# Designing a minibinder against a TACK group peptidase A2 domain-containing protein

A tyrosine on the target's last helix stands out in this site, touched by two of the three helices of the 76-residue starting binder. The target is a peptidase A2 domain-containing protein from the TACK group. All structures and binding effects described here are computed, not measured.

Target: MAHIYADIEVIGSRGRKTLEKILIDTGATFTVLPKEIIDEIGAIKIPVEPIEVELGDGRRIKAELYSIGIKFRSREGGTIAISFPGAKLVIGIRTLEDLGLKPNPITGEIEEERPPGVAYFYHIYRTMSRNLVSNIYENIVADM

Starting binder: MSEEDKKALFFLSQSILKLADILVTFSNYKMSEEEIFEIVKKFAKEYIKERGLDEEFAKEYLKPFRKKIMKAMEKQ

Predicted structure:
Amino acid sequence: MAHIYADIEVIGSRGRKTLEKILIDTGATFTVLPKEIIDEIGAIKIPVEPIEVELGDGRRIKAELYSIGIKFRSREGGTIAISFPGAKLVIGIRTLEDLGLKPNPITGEIEEERPPGVAYFYHIYRTMSRNLVSNIYENIVADM
Amino acid sequence: MSEEDKKALFFLSQSILKLADILVTFSNYKMSEEEIFEIVKKFAKEYIKERGLDEEFAKEYLKPFRKKIMKAMEKQ
């Protein structure tokens, strides 16, 4: 079983923090941040009731959502992380997809799957229609 | 507007889409589009406030981002 690690930077409203040799858990959907790191960087809490998610080890837990910036090598973007009591730091597969990256389980390395500017659109086509995407932005701008 | 402010707005534009996707996919409580819009709007307003960003500049930044996304989706 190959373990894949990465050095990343997490970015919030109050600051940023470099995290070294963090496990990439390909069985985890979401990046998980301990509350201490969330508080340190000032990650912005999503105003929604905790949602049920399945962790890489199969546990189902209720988690709070947070907005963060994340940087890995030359790639950076906005993403959503989760936290819950006792949460331990892992990088989930959605974060890699958000950056257009994939793990190589044979070499233990992170490979570029898509060009930087295209990566975050890939996931949209799997879950949301063009009309929903368009309406989200129109509704946000209209009420600001 | 500083380059850091522009980067923060770029992160926001991406996070809006990712949050909406999560709510559609994982909230299995069958949120309506209106409920999703309200959550995403509240998040965006709080983000702009917490980052000390100008609200009018954020509006102008987000308007053309919609067009860029829709155009990118057409090339699929």

Each trial modifies the incumbent, the best design so far. Changed residues are always the binder's.

## 1. F11Y, A20V, Q76F

F11 lies against target G69 and E76 to G78, A20 against M128, and Q76 against Y125. The changes are predicted to be tolerated, without gain, and are not kept. Y11 hydrogen-bonds to target E76, V20 reaches I136, and F76 meets more aromatic residues, but these additions apparently count for little.

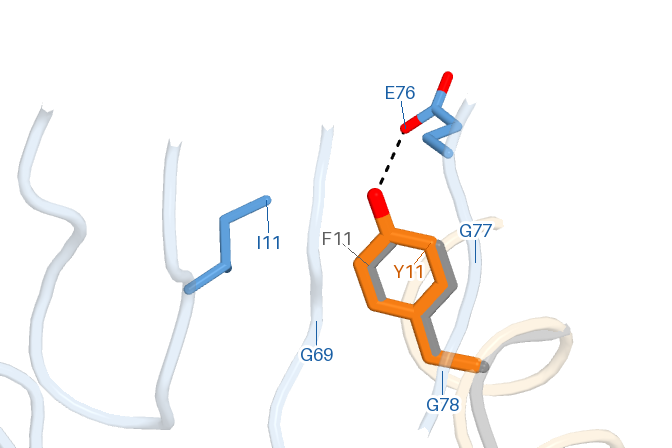
F11Y (old side chain gray, new orange) beside target G69, E76 and G78 (blue). The close-ups each come from a single predicted structure, whose polar contacts are dashed; some don't hold up in repeat predictions, and the text doesn't count them.

## 2. F37L, Y47I, F65H

F37 covers target L132, N135, I136 and N139, while Y47 touches I44 and F65 touches Y137. Predicted affinity falls sharply, so the incumbent stays. I47 still meets target I44, but L37 loses L132 and N139, and H65 only grazes Y137. Reduced nonpolar coverage of this helix is a plausible cause.

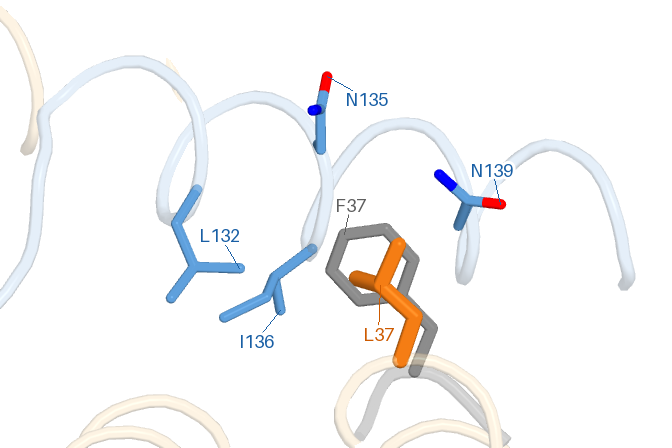
F37L beside target L132, N135, I136 and N139.

## 3. L19Y, M70Y, E74A

L19 touches target I46, M70 touches R130 and S134, and E74 forms a salt bridge with R130. The set is predicted to destabilize the complex greatly and is dropped. Y19 and Y70 hydrogen-bond to target S67 and S134 respectively, but positions 70 and 74 release R130. That loss, or crowding by Y19, may be responsible.

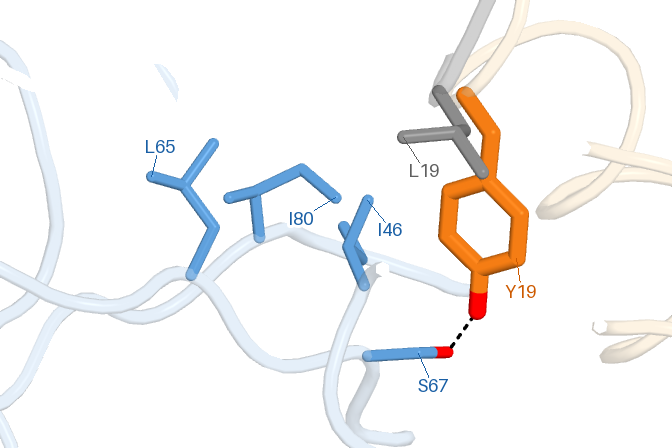
L19Y among target I46, L65, S67 and I80.

## 4. V40I, K63P, R66K

V40 contacts target I140, K63 contacts V141, and R66 spans S134, Y137 and E138. Predicted affinity holds level, and the incumbent remains. I40 adds target I136, P63 retains V141, and K66 loses Y137 but preserves the E138 salt bridge, perhaps the more useful contact.

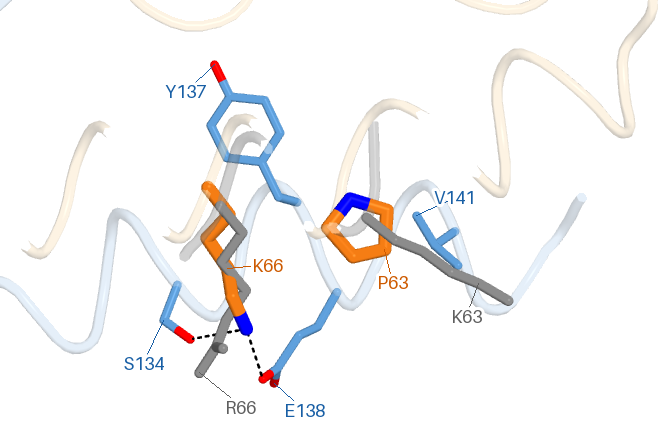
R66K and K63P with target S134, Y137, E138 and V141.

## 5. E4D, F26L

E4 pairs with target R16, and F26 rests on F30 and I51. The variant matches the incumbent in silico and is set aside. D4 loses the salt bridge, while L26 keeps its neighbors and adds target V53. Neither that bridge nor the ring seems essential.

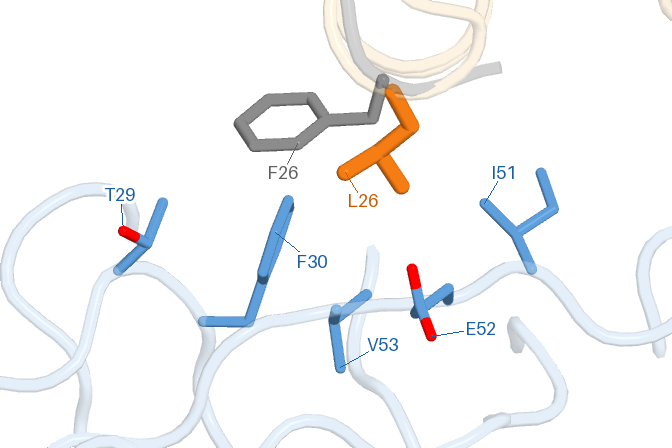
F26L near target F30, I51 and V53.

## 6. K7R, N28Q

K7, in the first helix, forms a salt bridge with target E76, while loop residue N28 has no lasting partner. The pair is expected to enhance affinity and is carried forward. R7 keeps the bridge despite approaching the target's positive R16. Q28 hydrogen-bonds to the backbone of target E52, so its extra length may help, although neither change is tested alone.

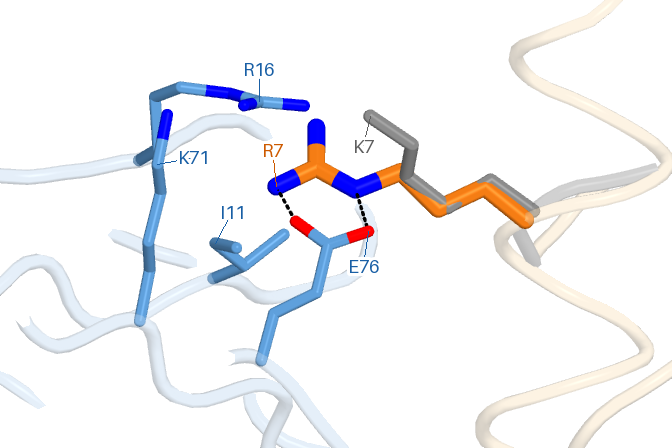
K7R near target R16 and E76.

## 7. F37Y, L62W, F65H

F37 sits on the patch around target I136, L62 on Y137 and V141, and F65 on Y120 and Y137. The variant underperforms in silico and is discarded. Y37 trades target L132 and N135 for hydrogen bonds farther along the helix, W62 adds I140, and H65 scarcely reaches Y137. As in trial 2, both phenylalanines are replaced, suggesting that at least one matters.

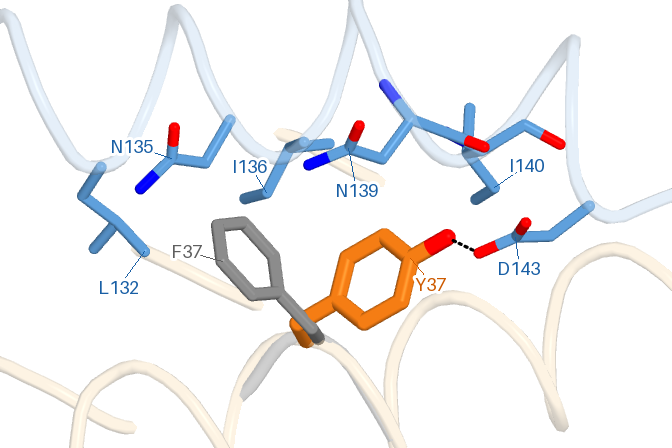
F37Y with target L132, I136, N139, I140 and D143.

## 8. S13T, E46P, A72V

S13 contacts target Y137, whereas E46 only brushes I44, and A72 brushes F121. The combination is predicted to be damaging and is not adopted. T13 retains target Y137, V72 finds V118, and P46 has no partner. Contacts explain little here, though proline may disturb the binder's second helix.

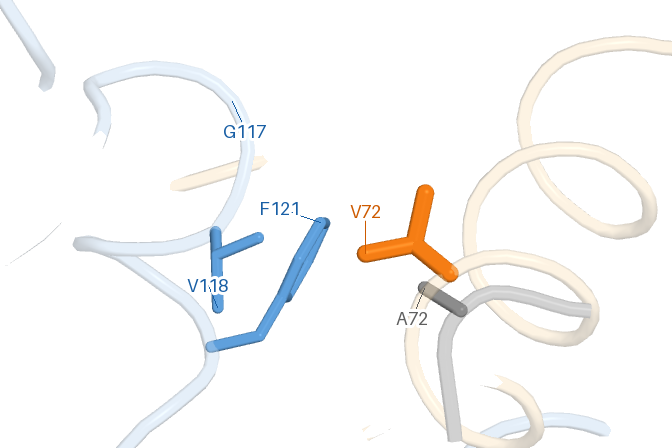
A72V near target G117, V118 and F121.

## 9. S13G, E33K

S13 lies against target Y137, and E33 hydrogen-bonds to S129 and N131 and touches L132. Expected affinity is about the same, leaving the incumbent in place. G13 keeps a backbone hydrogen bond to target Y137, while K33 retains only L132. Both original side chains appear dispensable.

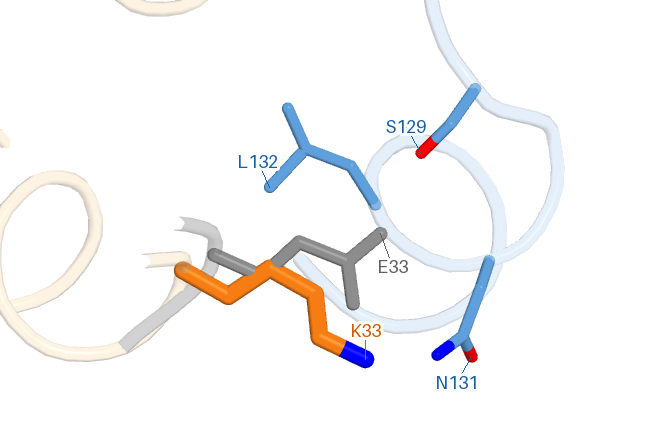
E33K beside target S129, N131 and L132.

## 10. K42Q, I48L

In the second helix, K42 touches target P47 and I48 grazes M144. Both changes are predicted to be tolerated, but neither is kept. Q42 still meets target P47, a contact that presumably needs no charge, and L48 settles against M144.

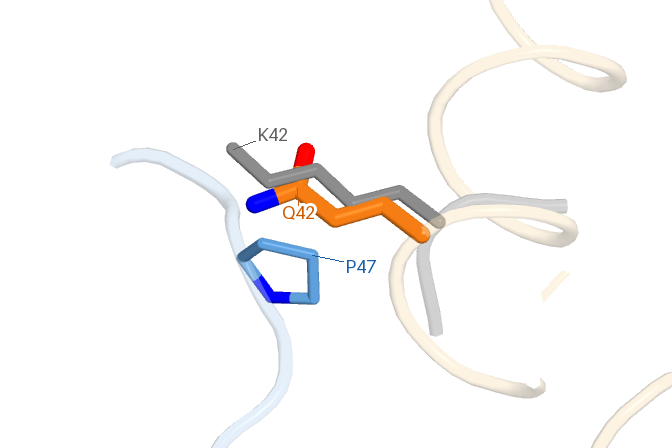
K42Q beside target P47.

## 11. Q14F, Y29Q, K45Q

Q14 hydrogen-bonds to the target backbone at G78. Y29 does so at E49 while covering V48 and I51, and K45 touches D143. The set is expected to reduce affinity severely and is rejected. F14 rests on target Y120 and F121, while Q29 and Q45 disengage. Losing the backbone anchors is a likely cause, though individual effects are unresolved.

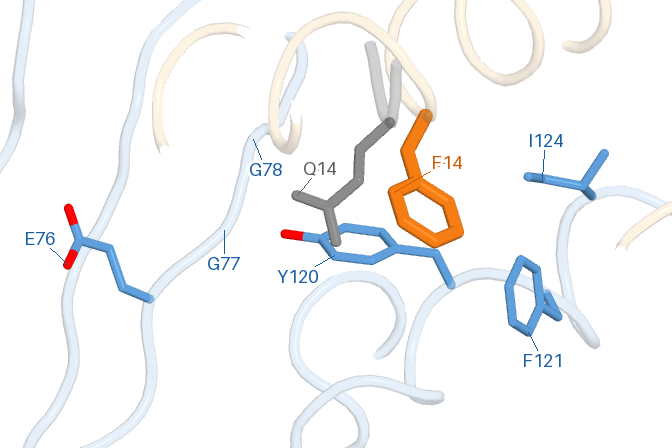
Q14F with target G77, G78, Y120 and F121.

## 12. F11Q, S13D, F43L

F11 covers target I11, G69 and E76 to G78; S13 touches Y137; and F43 spans I44, I46, P47 and S67. Predicted affinity falls, and the incumbent stands. Q11 keeps only target G69, and L43 only I44. New hydrogen bonds from D13 to target Y120 and Y137 apparently cannot offset the lost aromatic packing.

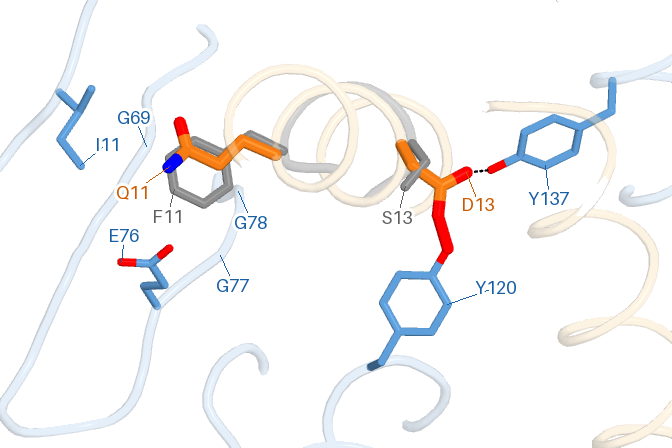
F11Q and S13D with target G69, E76, Y120 and Y137.

## 13. S15N, F26N, E50Q

S15 hydrogen-bonds to target S67, F26 contacts F30 and I51, and E50 touches I44. Together the changes are predicted to stabilize the complex, and all enter the incumbent. N15 keeps target S67 and adds hydrogen bonds to the backbone of I68 and T79. N26 loses target F30 and Q50 retains I44, making N15 the likeliest contributor, though it is not isolated.

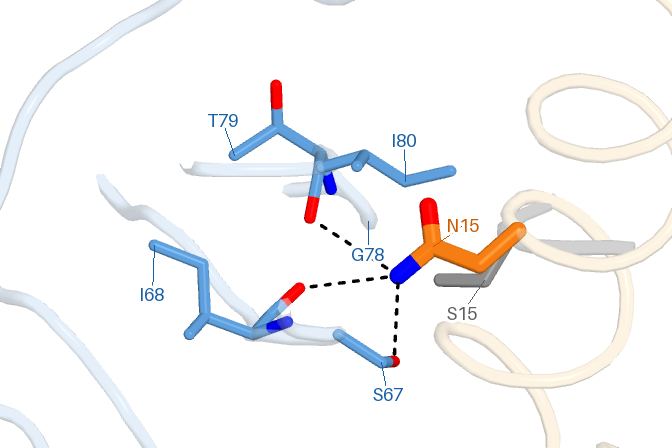
S15N beside target S67, I68, G78 and T79.

## 14. K18L, R66K

K18 and R66 form salt bridges with target D98 and E138, respectively. The variant performs like the incumbent in silico and is not retained. Both bridges disappear, but L18 nestles against target T79, I80, D98 and I124, and K66 holds S134. Added packing may compensate, or the bridges may contribute little.

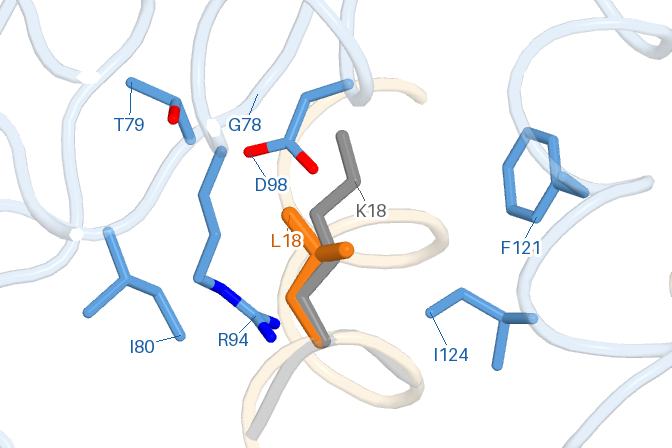
K18L among target T79, I80, D98 and I124.

## 15. Y47S, L62F

Y47 contacts target I44 and S67, and L62 contacts Y137. Predicted affinity barely moves, so the incumbent stays. S47 nearly leaves the interface, while F62 adds target V141. The effects may cancel, or both may be small.

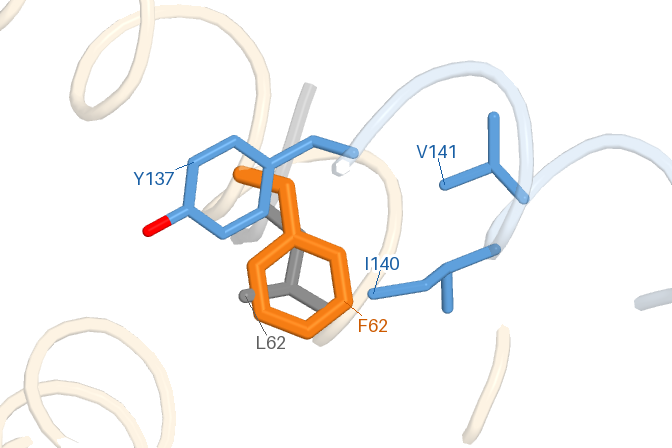
L62F beside target Y137, I140 and V141.

## 16. Q50E, L62F

Q50 touches target I44, and L62 touches Y137. The pair is predicted to be neutral and is not adopted. E50 retains target I44, and F62 again reaches V141. With binder Y47 present and still no gain, small effects look the better explanation for trial 15.

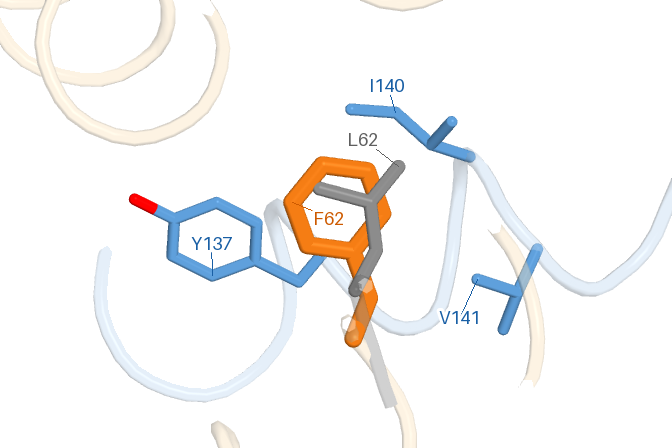
L62F with target Y137, I140 and V141.

## Final design and the target's preferences

The best design comes from trial 13 and carries K7R, S15N, F26N, N28Q and E50Q. It outperforms the starting binder in silico, and its interface is predicted with confidence.

Final binder: MSEEDKRALFFLSQNILKLADILVTNSQYKMSEEEIFEIVKKFAKEYIKQRGLDEEFAKEYLKPFRKKIMKAMEKQ

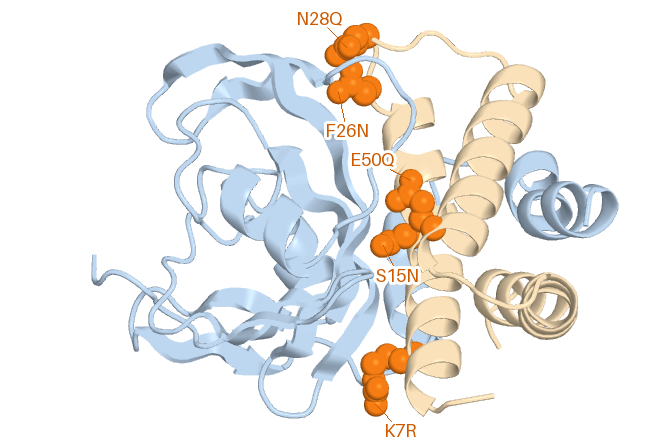
The final complex, with the target pale blue, the binder pale orange and changed side chains as orange spheres.

The predictions favor side chains that hydrogen-bond to the target's backbone: amides at binder positions 14, 15 and 28, and tyrosine at 29. They also favor broad aromatic surfaces, with binder F11 over the target's strand glycines, F43 by its I46 and P47, and F37 and F65 along the helix bearing Y137. Because changes come in groups, these assignments remain inferences.

Binder positions 26 and 50 accept varied chemistry, and the salt bridges from 4, 18 and 66 appear replaceable. The predictions disfavor sets that remove the backbone anchors or those four phenylalanines, place proline at 46, or combine bulk at 19 with lost contact to target R130.